Mutating a nanobody against small nuclear ribonucleoprotein E

The target is small nuclear ribonucleoprotein E: MASTKVQRIMTQPINLIFRFLQSKARIQIWLFEQKDLRIEGRITGFDEYMNLVLDEAEEVSIKKNTRKPLGRILLKGDNITLMMNTGK

The starting nanobody, numbered sequentially like the target: QVQLQESGGGLVQAGGSLRLSCVASGRIDDSFLSVWFRQAPGKERKFVAAIQGSTIHYAESVKGRFTISRDNAKNTVHLQMNSLKPEDTAVYYCHSYDEETEAEYWGKGTQVTVSS

Folding the sequences together gives this model.
């Protein structure tokens, strides 16, 4: 391929994803270009493109200090900026 | 220092089976994350299966057909591939990650070709 295409790719290393999967840790996920809303949940799976399946997911509003239950969701890896263990 | 070597690839008819092996030159144990990736010509490398300790995860496209396993006595990770499809044609790469040292290792790949 001779051409260069600028593309936003926000993926996490597979070892970090697998570590969270194994520990069943509840993690907080920061979203690309989103300052207020974050996602919390437990990783229960991922696909070949590294999109994450989250269980017991919650939408967390930092500004409002509120939580909205989401259940089980598929979160596209492209939208993820950061993942961290909540300690819970 | 660990070096990885894949073997077991080849040409097989659709519906057939192959067993891939990834042999490590150094000690590999349950703390290592072992992963199979595959890459078809002109396409990006994709996840196939991973094992670390007792935790195993598969890509949906191979679940039920492929089985990953580890033989610690032989420092070997296997990928049993059953019910092969032409879409499984790719170079298969073995990857290992050592949690303690944060070192990554890659094999050179083994070609799998599934004819219709």
């Amino acid at each position: 391929m001779a051409s260069t295409k600028v593309q936003r790719i926000m993926t996490q290393p597979i070892n970090l994803i697998f570590r969270f999967l194994q520990s069943k840790a509840r993690i907080q996920i920061w979203l690309f270009e989103q300052k207020d809303l974050r996602i919390e949940g437990r990783i229960t799976g991922f696909d070949e493109y590294m999109n994450l399946v989250l269980d017991e997911a919650e939408e967390v509003s930092i500004k409002k200090n509120t939580r909205k239950p989401l259940g089980r969701i598929l979160l596209k890896g492209d939208n993820i900026t950061l993942m961290m263990n909540t300690g819970k | 220092q660990v070096q990885l070597q894949e073997s077991g690839g080849g040409l097989v008819q659709a519906g057939g089976s192959l067993r891939l092996s990834c042999v490590a030159s150094g000690r590999i144990d349950d703390s290592f994350l072992s992963v199979w990736f595959r890459q078809a010509p002109g396409k990006e490398r994709k996840f196939v299966a991973a094992i670390q300790g007792s935790t195993i995860h598969y890509a949906e496209s191979v679940k039920g057909r492929f089985t990953i396993s580890r033989d610690n006595a032989k420092n070997t990770v296997h990928l049993q591939m059953n019910s092969l499809k032409p879409e499984d044609t790719a170079v298969y790469y073995c990857h290992s990650y050592d949690e303690e040292t944060e070192a990554e290792y890659w094999g050179k790949g083994t070609q799998v070709t599934v004819s219709s």

All structures and binding effects here are computed estimates that only experiments could confirm.

What happens when the nanobody takes Ser31Asp, His57Asn and Tyr97Phe? It comes out behind in the prediction and is dropped. In CDR2, His57 originally rests against target Leu21, Gly45 and Phe46 and hydrogen-bonds to the Phe46 backbone, while Ser31 has no lasting contact. In CDR3, Tyr97 hydrogen-bonds to target Asn15. Phenylalanine lacks its hydroxyl, a possible cost, but the variant has no reliable pose to show this.

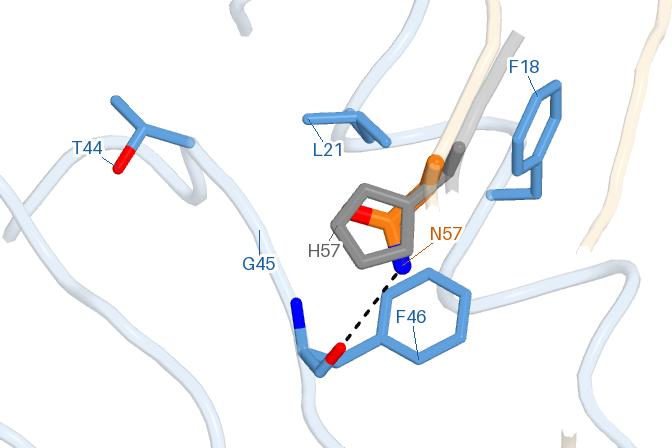
His57Asn near target Leu21, Gly45 and Phe46, with the old side chain gray, the new one orange and target residues blue. Throughout, dashed lines are the polar contacts of just the one model drawn; only those that persist from model to model count as bonds in the text.

How do Val35Leu and Thr55Arg fare? The pair badly underperforms in silico, so the starting design stays. Val35 in CDR1 touches target Ile14, and Thr55 in CDR2 lies against target Phe18 and Gln22, hydrogen-bonding to the latter. Both replacements are larger and may crowd the target's helix, though no dependable pose emerges.

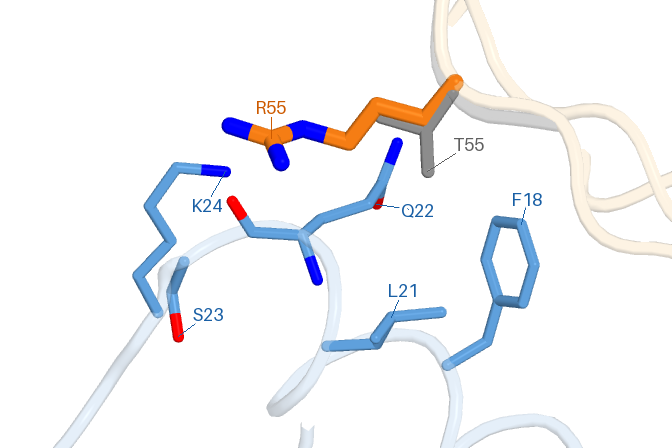
Thr55Arg, overlaid on the earlier pose, near target Phe18, Leu21 and Gln22.

What about Gln52Gly with His57Asn, both in CDR2? This variant is expected to be a stronger binder and becomes the best design so far. Gly52 gives up glutamine's packing on target Phe18 and Gln22 but keeps the backbone hydrogen bond to Gln22. Asn57 loses contact with target Gly45 yet retains Leu21 and the Phe46 backbone bond.

The nanobody also shifts: Thr55 trades its Gln22 bond for packing on target Leu21, the Glu60 backbone bonds to target Glu48, and His95 bonds to target Asn15. Smaller side chains may permit this reseating, but neither mutation can be credited alone.

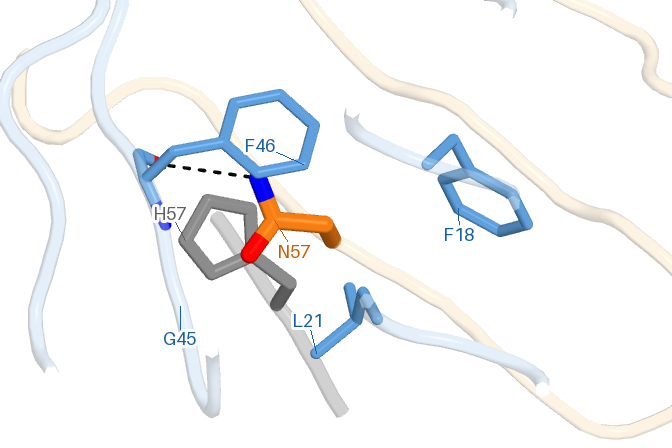
His57Asn beside target Phe18, Leu21, Gly45 and Phe46.

Where do Leu33Phe and Gly52Leu lead? They come out far behind in the prediction and are discarded. Leu33 in CDR1 sits against target Asn15 and Phe18, and Gly52 lies close to target Gln22. Added bulk at either spot could obstruct the fit, although the pose is too uncertain to tell.

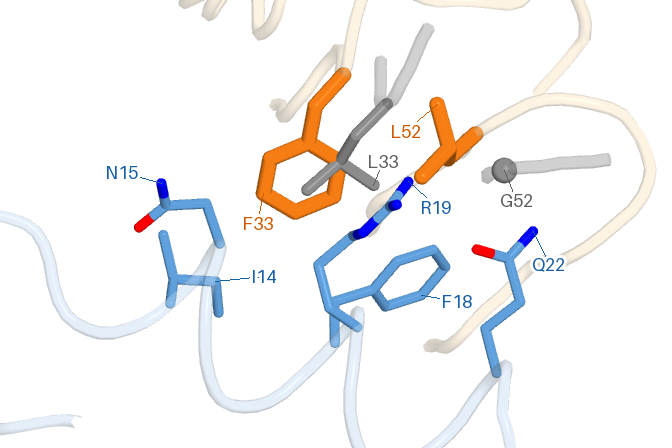
Leu33Phe and Gly52Leu near target Asn15, Phe18 and Gln22.

What do Ser31Asp and Leu33His do in CDR1? They outperform the best design so far in silico, and both are kept. His33 preserves leucine's packing on target Asn15 and Phe18 and adds a hydrogen bond to Asn15. A ring with polar nitrogens suits neighboring amide and aromatic groups, making it the likelier contributor, since Asp31, like the serine, has no persistent partner.

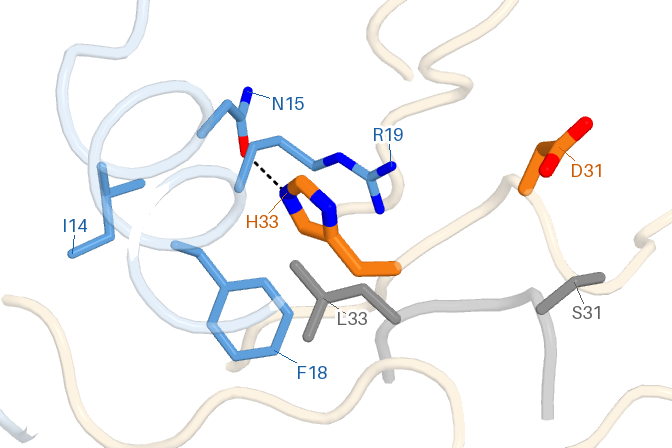
Leu33His and Ser31Asp near target Asn15, Phe18 and Arg19.

How does the design respond to Phe32Arg, Ile51Val and Glu99Gly? It comes out ahead in the prediction, and all three carry forward. Arg32 in CDR1 only grazes target Arg19, and position 51 in CDR2 brushes target Phe18 before and after. In CDR3, Glu99 lay against Arg19, which glycine scarcely reaches.

The gains appear nearby, where target Arg19 now forms a salt bridge with Asp31, a hydrogen bond with His33 and a packing contact with Tyr97. Removing the glutamate may free the arginine for these partners, though that mutation is not tested alone.

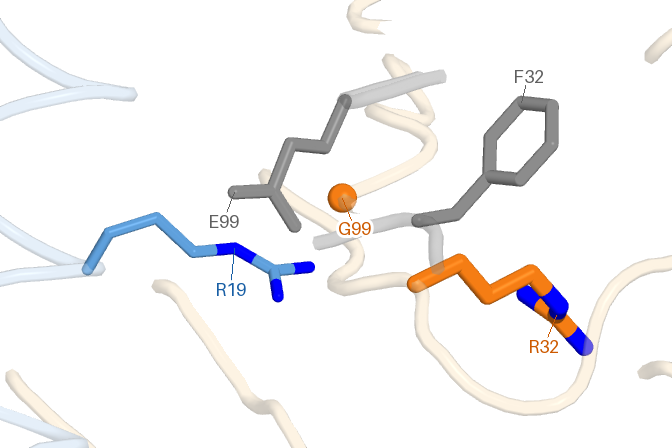
Glu99Gly and Phe32Arg around target Arg19.

What comes of Tyr97Phe and Glu102Asn in CDR3? They come out level in the prediction and are not adopted. Either ring at 97 lies against target Asn15 and Arg19, and neither residue at 102 holds a contact. Tyr97 no longer has its original hydrogen bond, which may be why its hydroxyl now seems dispensable.

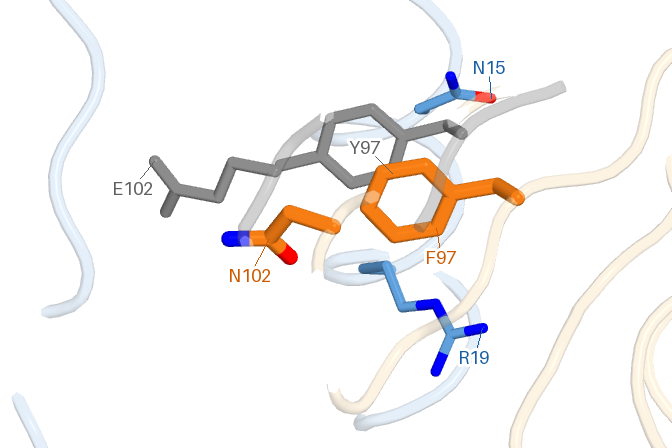
Tyr97Phe and Glu102Asn with target Asn15 and Arg19.

How does Gly52Asn do alongside Glu104Asn? A much weaker binder is expected, and the pair is set aside. Glu104 in CDR3 hydrogen-bonds to target Thr11 and Asn15 and touches Gln12. A shorter, neutral asparagine might miss those partners, or a side chain at 52 might disturb the backbone bond to target Gln22. With no credible pose, both remain possible.

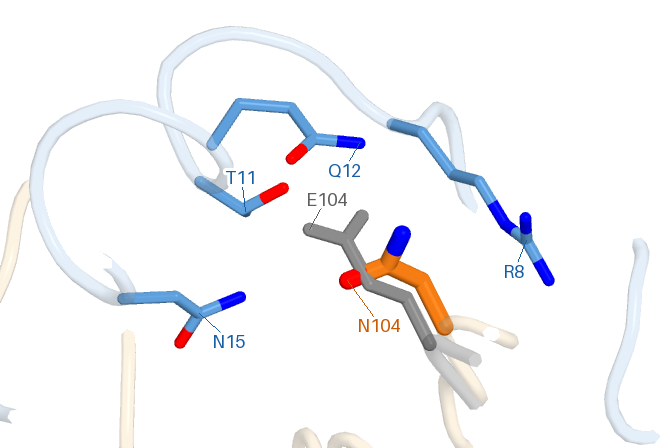
Glu104Asn, overlaid on the earlier pose, near target Thr11, Gln12 and Asn15.

What if Tyr97Phe is paired with Glu100Ser? The variant performs about the same in silico, so nothing is carried forward. Phe97 keeps target Asn15 and Arg19 and also reaches Met10, without evident benefit. Position 100 in CDR3 has no regular partner as either residue.

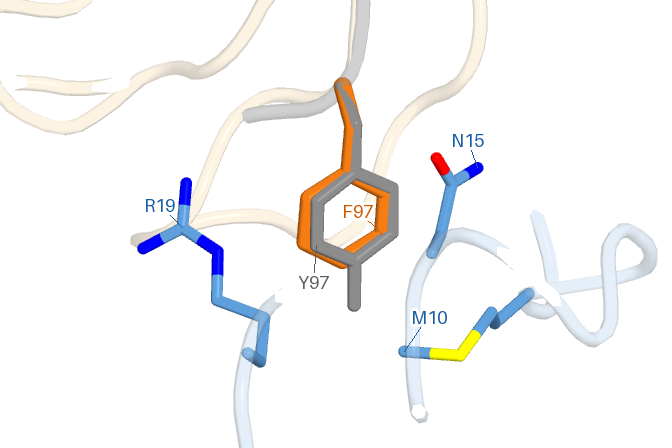
Tyr97Phe near target Met10, Asn15 and Arg19, with the earlier nanobody overlaid on the new pose.

And Tyr97Phe, Glu100Ser and Glu102Asn together? This combination is expected to bind about as well as the best design so far, which stays. Phe97 again meets target Met10, Asn15 and Arg19, Ser100 remains unengaged, and Asn102 skims target Arg8, Ile9 and Met10. Such glancing contacts apparently add little.

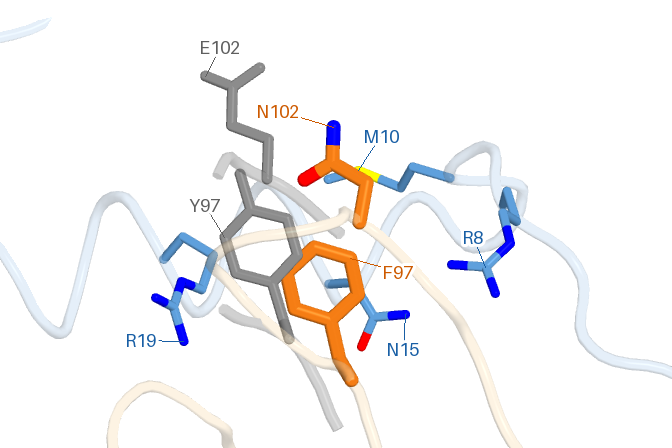
Tyr97Phe and Glu102Asn near target Arg8, Met10, Asn15 and Arg19.

What follows from Val51Ile, Gly52Phe and Glu104Asp? The variant falls far behind in the prediction and is rejected, with no trustworthy pose. Isoleucine merely restores the starting residue. More suspect are a large ring at 52, beside target Gln22, and an acid at 104 that keeps its charge but may be too short for target Thr11 and Asn15.

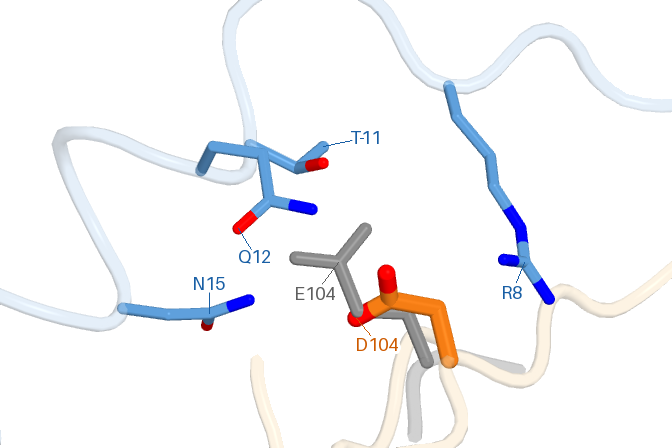
Glu104Asp, overlaid on the earlier pose, near target Thr11, Gln12 and Asn15.

How do Glu100Ser and Glu102Asn behave with Tyr97 left in place? They roughly tie in silico and are not kept. Ser100 finds no stable partner, and Asn102 only brushes the target from Gln7 to Met10. The two glutamates, which have no lasting contacts, appear to contribute little.

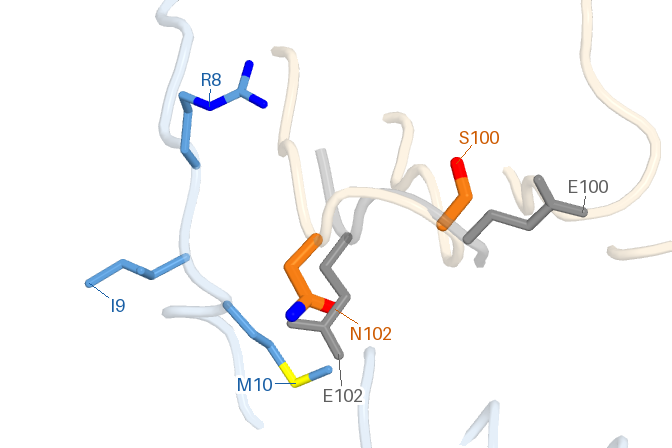
Glu102Asn and Glu100Ser near target Arg8, Ile9 and Met10.

What is the effect of Ser34Asn with Tyr97Phe? The prediction is essentially unchanged, as is the best design so far. Position 34 in CDR1 stays disengaged. Although the pose moves, Phe97 retains target Asn15 and Arg19 and adds Met10, again suggesting that either aromatic ring serves.

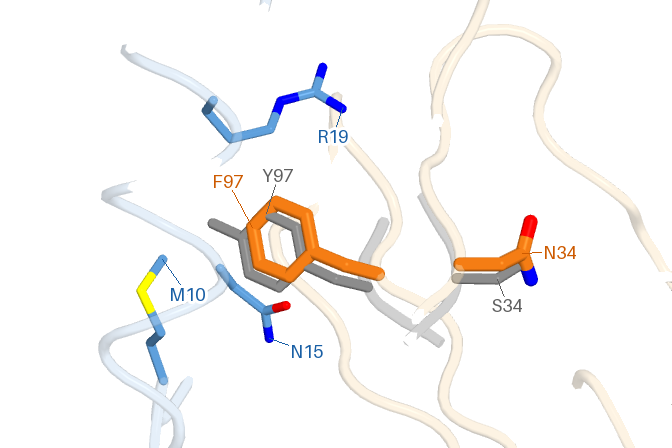
Tyr97Phe and Ser34Asn with target Met10, Asn15 and Arg19.

Where do His95Leu and Gly99Glu leave the design? It underperforms heavily in silico, and neither CDR3 mutation is retained. Leucine's side chain cannot reproduce the hydrogen bond from His95 to target Asn15, and the returning glutamate could draw target Arg19 from its partners. Both are inferences, since the pose is unreliable.

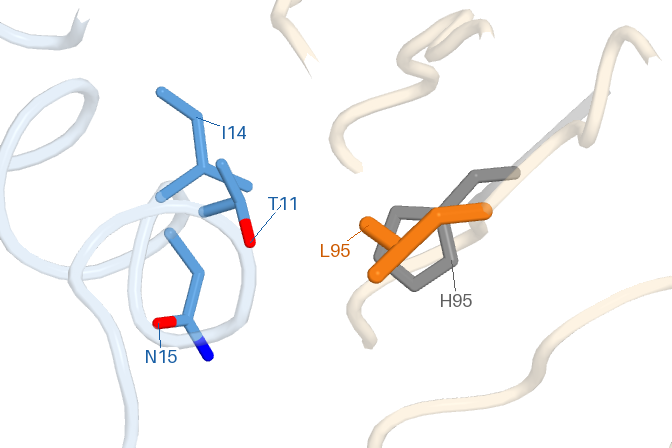
His95Leu near target Thr11, Ile14 and Asn15.

What does a round of Asp31Glu, Val51Ile and Gly52Pro give? The result is expected to be a far weaker binder and is dropped, with no convincing pose. Lengthening Asp31 could misalign its salt bridge with target Arg19. Proline restricts the backbone and lacks an amide hydrogen, so it could upset the bond from position 52 to target Gln22.

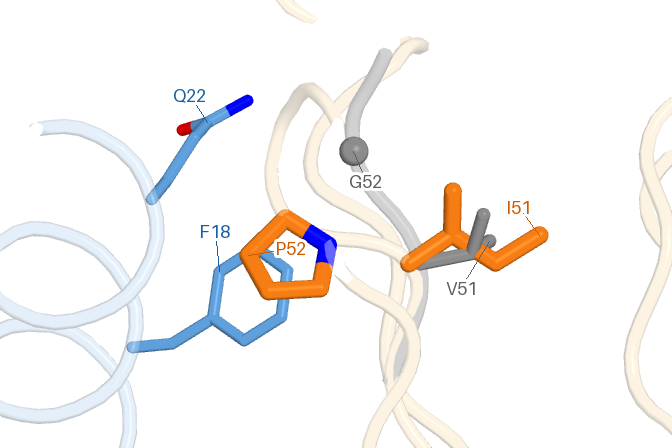
Gly52Pro and Val51Ile, overlaid on the earlier pose, near target Phe18 and Gln22.

How do Tyr97Ile and Tyr105Thr in CDR3 compare? They come out well behind in the prediction and are discarded. Ile97 touches target Asn15 but loses Arg19, and His33 loses its bond to Asn15. A flat ring probably supports the arginine better than a branched chain, consistent with phenylalanine being tolerated. Position 105 has no sustained contact either way, though an effect on the loop is possible.

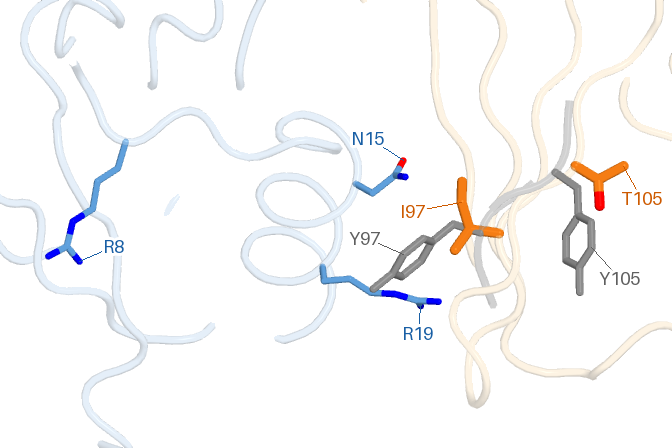
Tyr97Ile and Tyr105Thr with target Arg8, Asn15 and Arg19.

What happens with His33Leu, Asn57Trp and Gly99Gln? This variant underperforms by a wide margin in silico and is not kept. Trp57 adds target Phe18 and Gly45 to the existing contacts, and Gln99 just reaches target Arg19 and Gln22. Leu33, however, loses both hydrogen bonds, to target Asn15 and Arg19, and no longer packs on Arg19.

As the pose shifts, the Asp31 salt bridge, Thr55's contact with target Leu21 and the Ser61 backbone bond to target Glu48 also vanish. Extra packing seems unable to repay these losses.

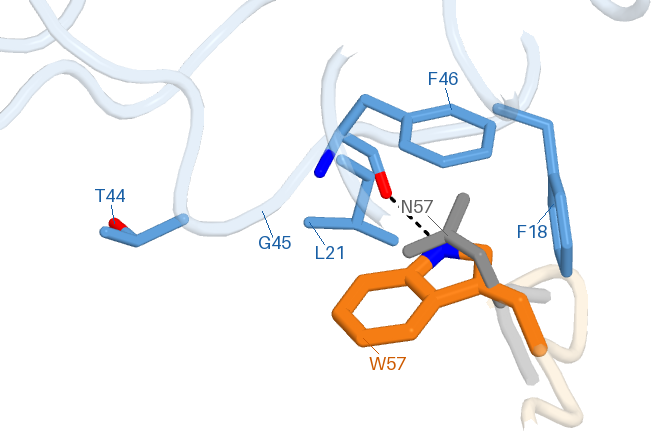
Asn57Trp near target Phe18, Leu21, Gly45 and Phe46.

What about His33Tyr with Gly99Pro? The prediction puts them far behind, so the best design so far stands. Tyrosine may be too long to bridge target Asn15 and Arg19 as histidine does, and proline may distort CDR3 beside that arginine. No firm pose is available to decide.

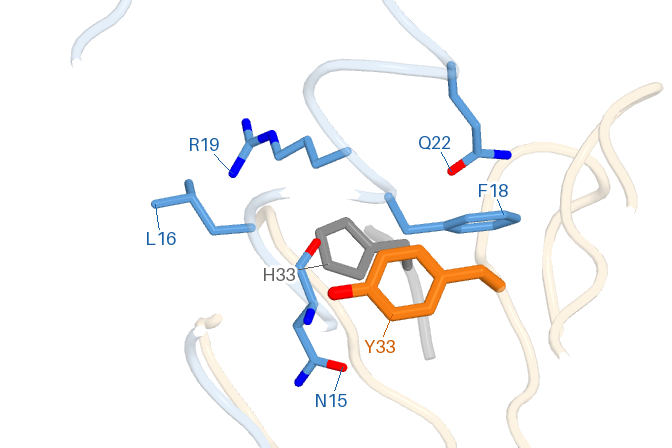
His33Tyr near target Asn15, Phe18 and Arg19.

How do Gly52Tyr, Asn57Lys and Gly99Leu fare? Together they are expected to make a much weaker binder and are rejected. Both glycines gain bulk, near target Gln22 and Arg19 respectively, while a long, charged lysine replaces the compact amide beside target Leu21 and Phe46. Crowding is plausible, but the pose is unresolved.

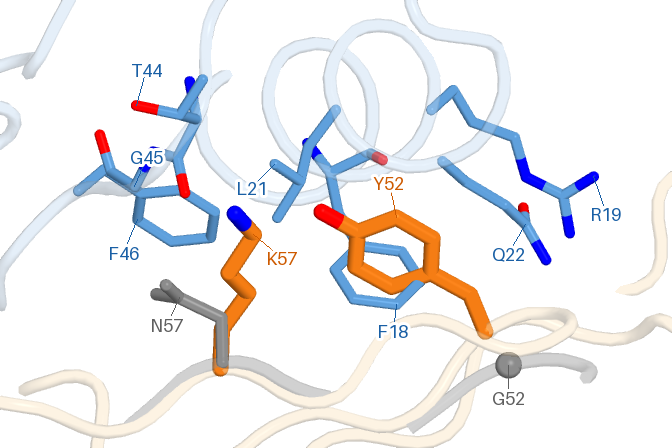
Asn57Lys and Gly52Tyr, overlaid on the earlier pose, near target Phe18, Leu21, Gln22 and Phe46.

The best design overall comes from the sixth round and carries Ser31Asp, Phe32Arg, Leu33His, Ile51Val, Gln52Gly, His57Asn and Glu99Gly. It is expected to be a far stronger binder than the starting nanobody, with moderate confidence in the modelled interface.

Its sequence is: QVQLQESGGGLVQAGGSLRLSCVASGRIDDDRHSVWFRQAPGKERKFVAAVGGSTINYAESVKGRFTISRDNAKNTVHLQMNSLKPEDTAVYYCHSYDGETEAEYWGKGTQVTVSS

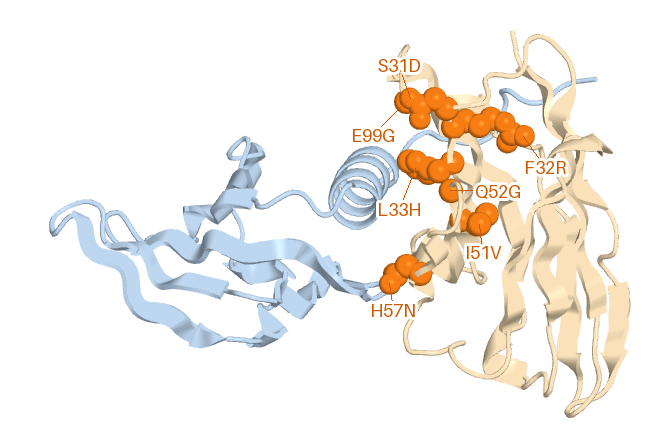
The final complex, with the target pale blue, the nanobody pale orange and side chains that differ from the start as orange spheres.

The predictions favor a nanobody that surrounds the target's Asn15 and Arg19 with polar partners: aspartate at 31, histidines at 33 and 95, and glutamate at 104, backed by tyrosine or phenylalanine at 97. They also favor glycine at 52, with its backbone bonded to target Gln22, and a compact asparagine at 57 bonded to the target's Phe46 backbone. Framework Phe37 and Phe47 cover target Ile14, Ala50 and Thr55 meet target Phe18, and Glu60 and Ser61 hold target Glu48.

The predictions disfavor variants that refill positions 52 or 99, shorten Glu104, replace either histidine or remove the ring at 97, although these mutations always come in combination and cannot be blamed individually. Positions 34, 100 and 102 tolerate the small polar replacements tried, with no predicted gain.